An arginine on a loop is the most distinctive residue of this site, lying far along the chain from the leucine-rich helix that supplies most of the surface. The target is a DUF4806 domain-containing protein from Cyprininae, possibly just one domain of it, and the binder is a 63-residue minibinder with two helices. All structures and outcomes here come from a predictive model, so real binding may differ.

Target sequence: MYSTAAQVHILSLLEHIKQQQDQLVAKVNHLSSRVLNTSTPQEPECPECIQLPIESLEAVDELEAFLKDAANAAAKQRMISSLATIGGQDVKRVAWNILSRMFTEEVAKAISWKGANGKRAFGHMSSKTLLYRAVRANGVCRTATDTDIQRYAIRWFNLAADRGAARRRLTNRSNQAEADD

Starting binder: SILRELETTIANIAKLGGYIKEVAALVKEVGTPENEAQIREYQREAAELMQRAKDLMAEYLAQ

A model of the two together, with the target as the first chain:
Amino acid sequence: MYSTAAQVHILSLLEHIKQQQDQLVAKVNHLSSRVLNTSTPQEPECPECIQLPIESLEAVDELEAFLKDAANAAAKQRMISSLATIGGQDVKRVAWNILSRMFTEEVAKAISWKGANGKRAFGHMSSKTLLYRAVRANGVCRTATDTDIQRYAIRWFNLAADRGAARRRLTNRSNQAEADD
Amino acid sequence: SILRELETTIANIAKLGGYIKEVAALVKEVGTPENEAQIREYQREAAELMQRAKDLMAEYLAQ
């Protein structure tokens, strides 16, 4: 019988703390990167044909071809290093923030881990390996396991995939939900 | 649960504090004075986040 308003207040303040923590992780990651890389100005971003976030399925195919081509090894490493500076308080938050940088919501809805219902199968994509490497290169995620990253990625795509169809019935749990499925 | 989320947040801020200390050591070895000032500010930010999280936990537990 405790006050719902007090719980909402606490949850709101907690979310603010988490967001500030994410920002601080990103700041520390950027500083570490500059110091470790000898402060040399970075080369231009990824090749012109790869723009993040990916906004279409055609661009997904272009990203996959880019990642599979051994000639792009240096540009791929620069992409990994850039994604690795993305902040987050823990492995789940970092993985989700990287995925959000990589894919628009519309593209994410067309992807699932296994590729059911005509969707692209993330579990077979080179973009999965890109995600794993970027997460592990993050200073707060050095011990992250493939299994953990996979679980978080599955959930991230499933949340996007289900949003439009089930949102009205399931979203009464909104952003206050504690447990992730 | 709210309690579990508070506990997890505090633990994660502590881990961030450890990471900041590692970067501070790196900056001391090979960084510039500007880098040293920056990492010191980040240490202060982490300490403020920890204090705010602990205060929030105390508020929750007092209910």
């Amino acid at each position: 019988m405790y006050s719902t308003a007090a719980q909402v207040h606490i949850l709101s303040l907690l979310e603010h703390i988490k967001q500030q923590q994410d920002q601080l992780v990103a700041k520390v990651n950027h500083l570490s990167s500059r110091v470790l890389n000898t402060s040399t100005p970075q080369e231009p971003e990824c090749p012109e044909c790869i723009q993040l976030p990916i906004e279409s399925l055609e661009a997904v195919d272009e990203l996959e071809a880019f990642l599979k081509d051994a000639a792009n090894a240096a540009a791929k490493q620069r992409m990994i290093s850039s994604l690795a500076t993305i902040g987050g308080q823990d492995v789940k938050r970092v993985a989700w923030n990287i995925l959000s940088r990589m894919f628009t919501e519309e593209v994410a809805k067309a992807i699932s881990w296994k590729g059911a219902n005509g969707k692209r199968a993330f579990g077979h994509m080179s973009s999965k390996t890109l995600l794993y490497r970027a997460v592990r290169a993050n200073g707060v995620c050095r011990t992250a396991t493939d299994t953990d990253i996979q679980r978080y990625a599955i959930r991230w795509f499933n949340l996007a995939a289900d949003r439009g169809a089930a949102r009205r019935r399931l979203t009464n749990r909104s952003n206050q939900a504690e447990a992730d499925d | 649960s709210i309690l579990r989320e508070l506990e997890t947040t505090i633990a994660n801020i502590a881990k961030l504090g450890g990471y900041i200390k590692e970067v501070a050591a790196l900056v001391k070895e090979v960084g510039t004075p500007e880098n040293e000032a920056q990492i010191r500010e980040y240490q202060r930010e982490a300490a403020e986040l920890m204090q705010r999280a602990k205060d929030l936990m105390a508020e929750y537990l007092a209910q």

That arginine is the target's R142. Each trial is compared with the baseline, the best design so far.

## Trial 1: E41D

The binder's E41, on helix 2, has no steady contact with the target. The calculation is indifferent to E41D, and the baseline stays. D41 makes no steady contact either, so shortening the side chain while keeping its charge probably changes little.

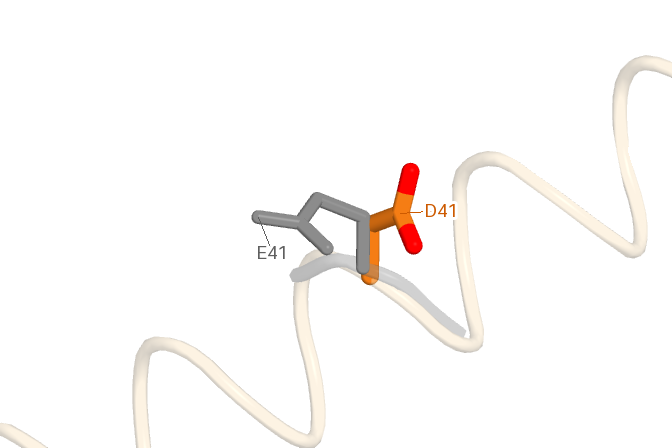
E41D, with the old side chain gray and the new one orange; target residues, blue in these close-ups, are too distant to appear here. The close-ups each come from a single predicted structure, whose polar contacts are dashed; the text counts only contacts that most of the models share.

## Trial 2: R52Y

On helix 2, R52 hydrogen-bonds to the target's H16 and Q20 and rests against I17. R52Y comes out about level and is not kept. Tyrosine retains only the I17 contact, which suggests that the hydrogen bonds add little or that the ring compensates for them.

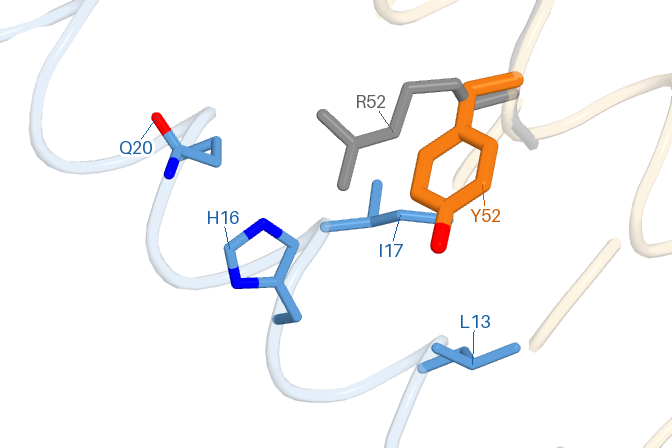
R52Y beside target residues L13, H16, I17 and Q20.

## Trial 3: L49V

L49, also on helix 2, lies against the target's Q20 and Q21. The calculation neither favors nor disfavors L49V, so leucine stays. The binder shifts, with V49 meeting the target's V25 and binder Q63 reaching target S39. One set of contacts seems to be traded for a comparable one.

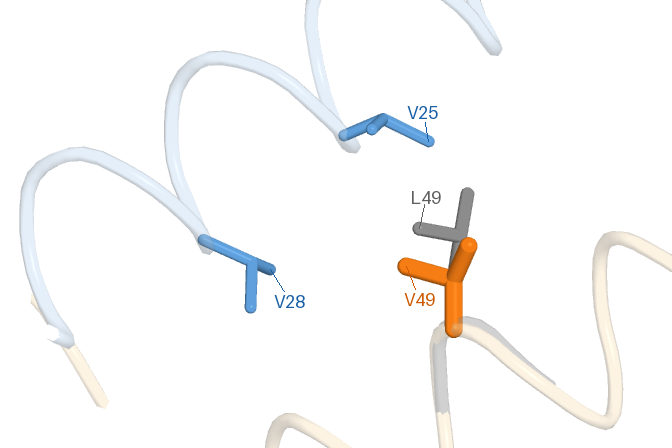
L49V near target V25 and V28, with the old binder overlaid on the new pose.

## Trial 4: E22T and Y42I

E22 on helix 1 forms a salt bridge with the target's R142, while Y42 on helix 2 covers target L24, K27, V28 and L31. Together, E22T and Y42I make no appreciable difference, and neither is carried forward.

T22 has no steady partner, and I42 keeps the tyrosine's contacts except L31. In a shifted pose, binder L49 gains target I17 and binder E59 gains target I10. Both substitutions could be neutral, or a loss could be hiding a gain.

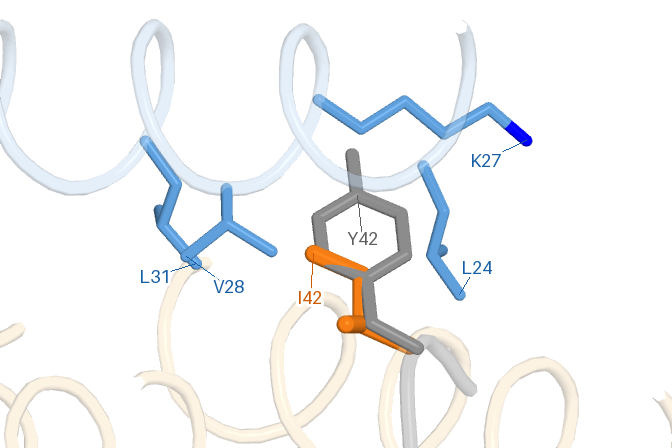
Y42I among target residues L24, K27, V28 and L31.

## Trial 5: L6Y and A46R

L6 on helix 1 sits against the target's L14, and A46 on helix 2 only grazes target L24. With L6Y and A46R the calculation shows no preference, leaving the baseline unchanged.

Despite their size, Y6 and R46 merely brush those same leucines. The pose moves, bringing binder I2, N12 and V27 against target I10, Q89 and L31, respectively, without a net benefit.

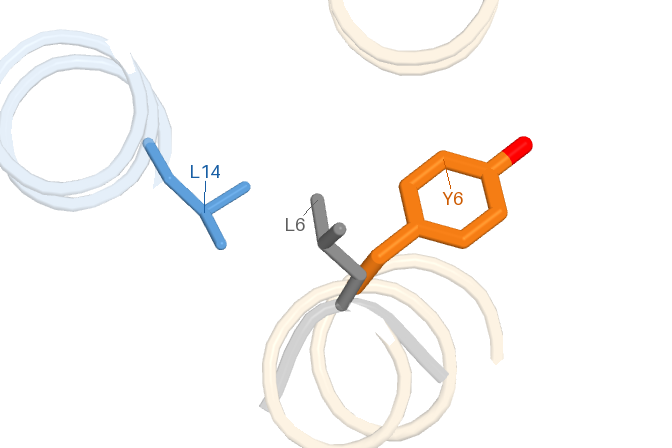
L6Y next to the target's L14.

## Trial 6: Q38M and Y42I

Q38 on helix 2 touches the target's L31, and Y42, a turn away, spans target L24, K27, V28 and L31. The combination of Q38M and Y42I is favored by the calculation and becomes the baseline.

M38 stays on L31, while I42 contacts L24, K27 and V28. The binder resettles, with its V23 and V27 joining L31 and its N12 reaching target Q89. Methionine plausibly suits an exposed leucine better than polar glutamine does, and a smaller residue at 42 may let helix 1 close in. Neither substitution is tested alone, so the credit belongs to the pair.

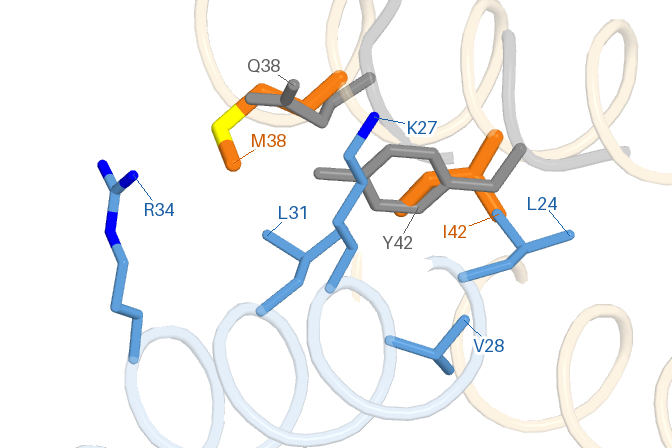
Y42I and Q38M with target residues L24, K27, V28, L31 and R34.

## Trial 7: I42V

The new I42 lies against the target's L24, K27 and V28. Trimming it with I42V leaves the prediction essentially unchanged, and isoleucine is retained. Valine reaches only L24, so this position apparently tolerates a smaller hydrophobic side chain.

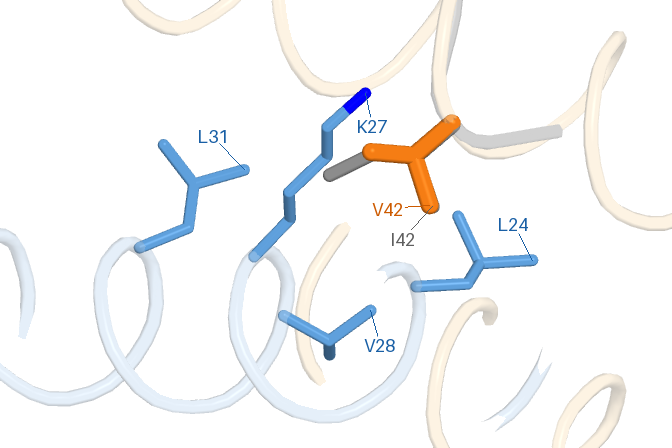
I42V alongside target L24, K27, V28 and L31.

## Trial 8: Y19N

From helix 1, Y19 touches V28 on the target's helix and G139 and V140 on its loop, and hydrogen-bonds to target N29. The calculation disfavors Y19N, which is dropped.

N19 finds no steady partner, and the salt bridge from binder E22 to target R142 also disappears. Binder L6, I13 and M38 gain contacts with target L14, Q21 and R34, respectively, but these do not compensate. Asparagine probably lacks the reach and broad surface needed to span helix and loop.

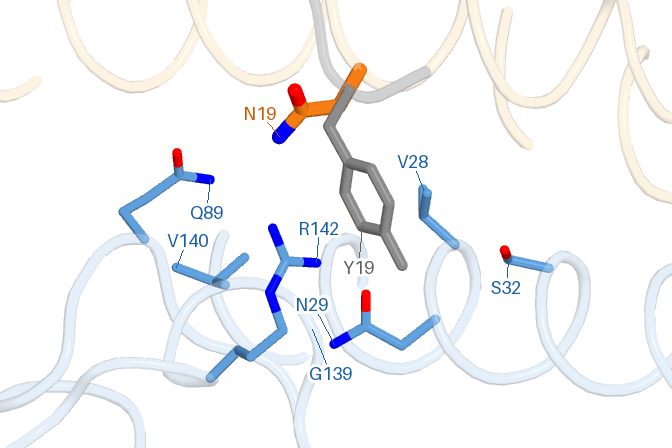
Y19N with target residues V28, N29, S32, Q89, G139, V140 and R142.

## Trial 9: L26K

L26, late in helix 1, contacts the target's L36 in the current baseline. L26K is favored, and the lysine is carried forward. K26 touches the same leucine and forms no salt bridge, so the contacts do not explain the gain. Possibly its hydrocarbon stem supplies enough packing while its charged tip sits comfortably in water.

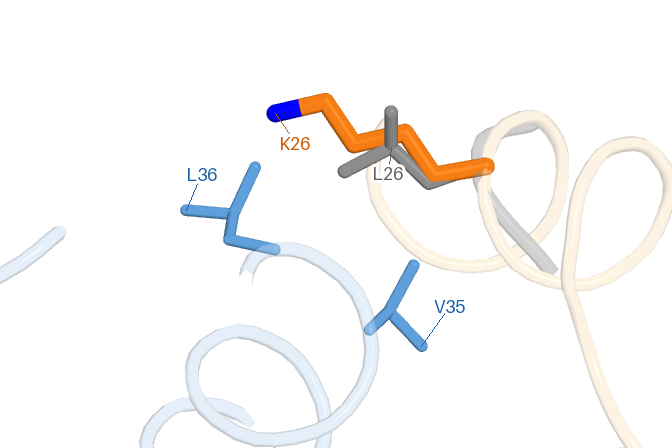
L26K near the target's V35 and L36.

## Trial 10: I20R and V27Y

I20 and V27, both on helix 1, rest on the target's V28 and L31, respectively. I20R with V27Y is strongly disfavored by the calculation, and both are discarded.

Neither new residue holds a steady contact, the pose changes, and binder K26 loses target L36. A charged arginine and a bulky tyrosine likely fit poorly where compact hydrophobic residues meet the target, though their separate effects are unknown.

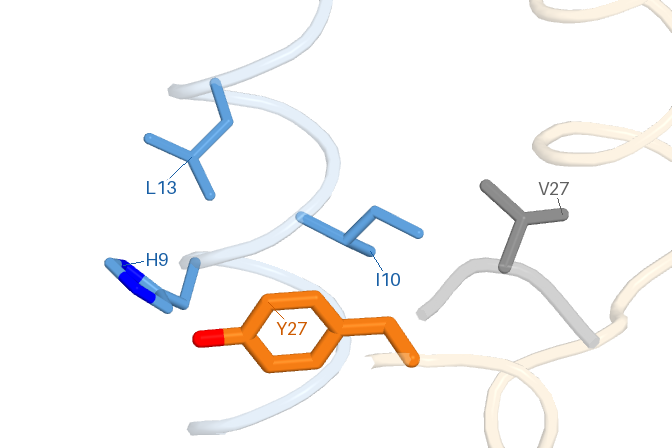
V27Y with target H9, I10 and L13, the old binder being overlaid on the new pose.

## Trial 11: N12Y and Y19Q

N12 on helix 1 makes a backbone hydrogen bond with the target's Q21 and touches target Q89. Y19 links target V28 and N29 with G139 and V140. The calculation heavily disfavors N12Y plus Y19Q, so the baseline stands.

Y12 contacts target Q21, V25 and Q89 and hydrogen-bonds to the backbone of G88, but Q19 has no steady contact, and binder V23 leaves target V28. Binder E5, I42 and E45 gain packing on target L14, L31 and K27, respectively, to no avail. Given trial 8, losing Y19 is a likely contributor, although Y12 may add to the cost.

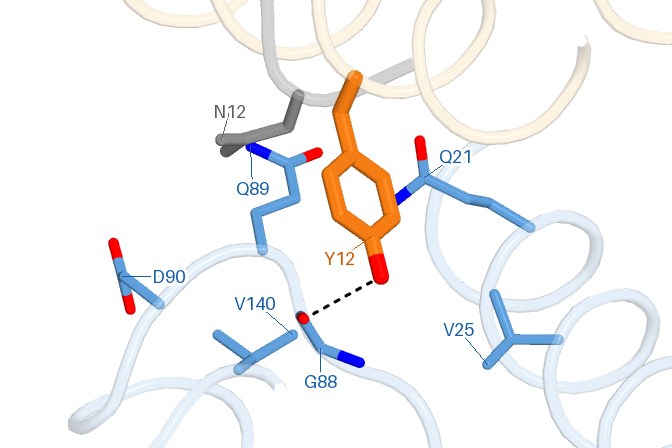
N12Y among target residues Q21, V25, G88, Q89, D90 and V140.

## Trial 12: I13K

In the baseline, I13 on helix 1 only skims the target's I17 and Q21. I13K is disfavored by the calculation and is not adopted.

K13 both packs against Q21 and hydrogen-bonds to it. Meanwhile binder N12 loses its backbone bond to Q21, binder L49 trades target I17 for L24, and binder L16 gains Q21. The lysine seems to win its hydrogen bond by disturbing a better arrangement.

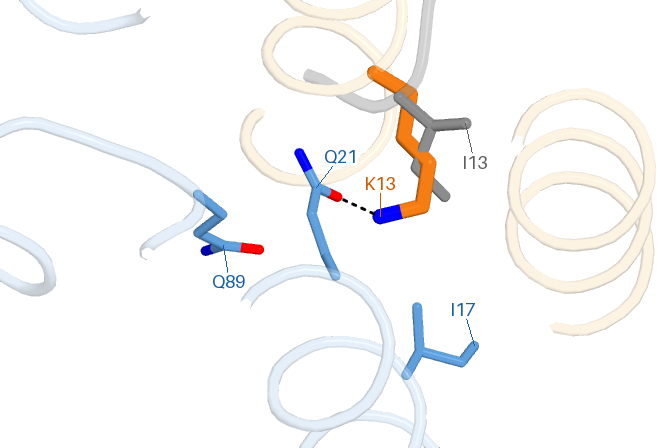
I13K beside target I17, Q21 and Q89.

## Trial 13: E59K

Near the end of helix 2, E59 hydrogen-bonds to the target's H9 and leans on I10. The charge reversal E59K registers as neutral, and glutamate stays. K59 keeps the I10 contact without the hydrogen bond, suggesting that charge matters little here.

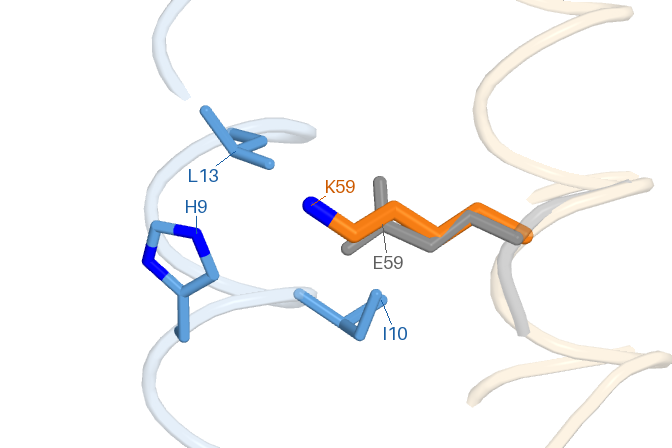
E59K with target residues H9, I10 and L13.

## Trial 14: E45R

E45, midway along helix 2, touches the target's L24 and forms a salt bridge with target K27. The calculation disfavors E45R, and it is set aside.

R45 packs against both residues but puts a positive charge close to K27, so attraction probably gives way to repulsion. Farther away, binder E59 loses target H9 and I10, while binder L6 gains target L14.

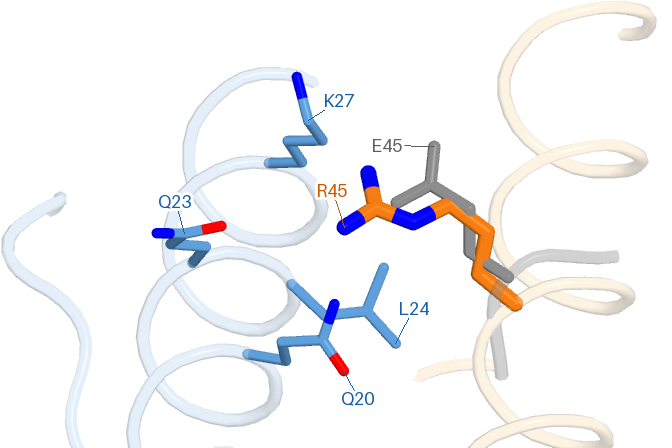
E45R near target Q20, Q23, L24 and K27.

## Trial 15: N12S

The binder's N12 has its backbone hydrogen bond with target Q21 and its contact with target Q89. N12S is favored by the calculation and joins the baseline.

S12 hydrogen-bonds to Q21 and still touches Q89, and binder T9 gains a hydrogen bond to Q89. The smaller polar side chain may let helix 1 sit more snugly between these glutamines.

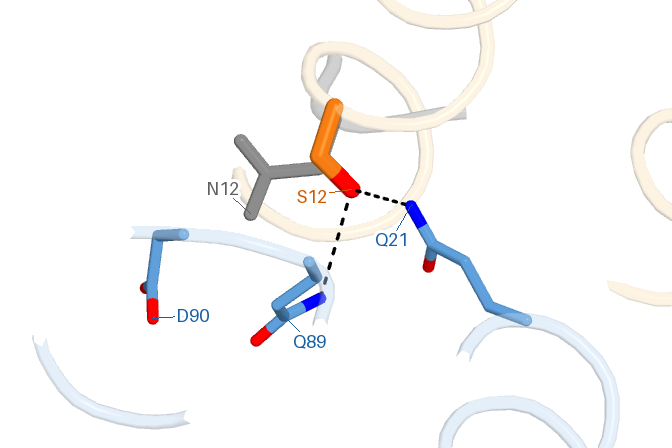
N12S with the target's Q21, Q89 and D90.

## The resulting design

The best design carries N12S, L26K, Q38M and Y42I. The calculation strongly favors it over the start, and its interface is predicted with confidence.

Final binder: SILRELETTIASIAKLGGYIKEVAAKVKEVGTPENEAMIREIQREAAELMQRAKDLMAEYLAQ

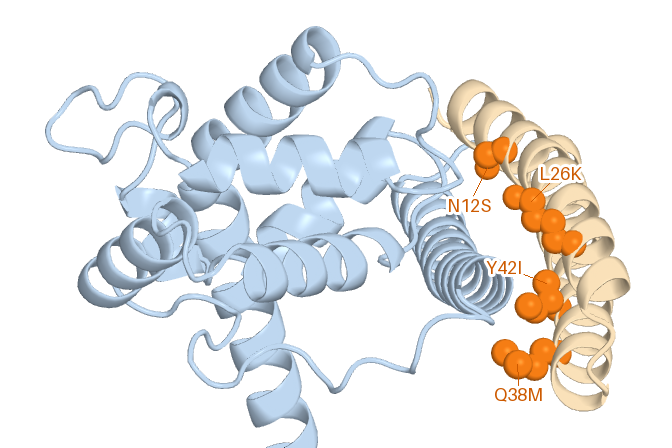
The whole final complex, with the target pale blue, the binder pale orange and side chains that differ from the start as orange spheres.

## What this target wants from a binder

The predictions favor hydrophobic cover along the target's helix, especially L24, V28 and L31, supplied by binder L16, I20, V23, V27, M38, I39 and I42. Valine also serves at 42. Binder I2, L56 and Y60 extend that cover toward target I10, L11 and L14, though they are not varied here.

Among the polar interactions, the predictions favor tyrosine at binder position 19, bridging the target's helix and its G139–V140 loop, and glutamate at 45, opposite target K27. They prefer small, polar serine to asparagine at binder position 12, between target Q21 and Q89, and lysine to leucine at 26. Binder positions 41, 49, 52 and 59 tolerate the alternatives tried, and the value of binder E22's salt bridge to target R142 remains unresolved.

The changes to avoid, on these predictions, are a shorter polar residue at binder position 19, positive charge at 45, lysine at 13, and arginine at 20 combined with tyrosine at 27.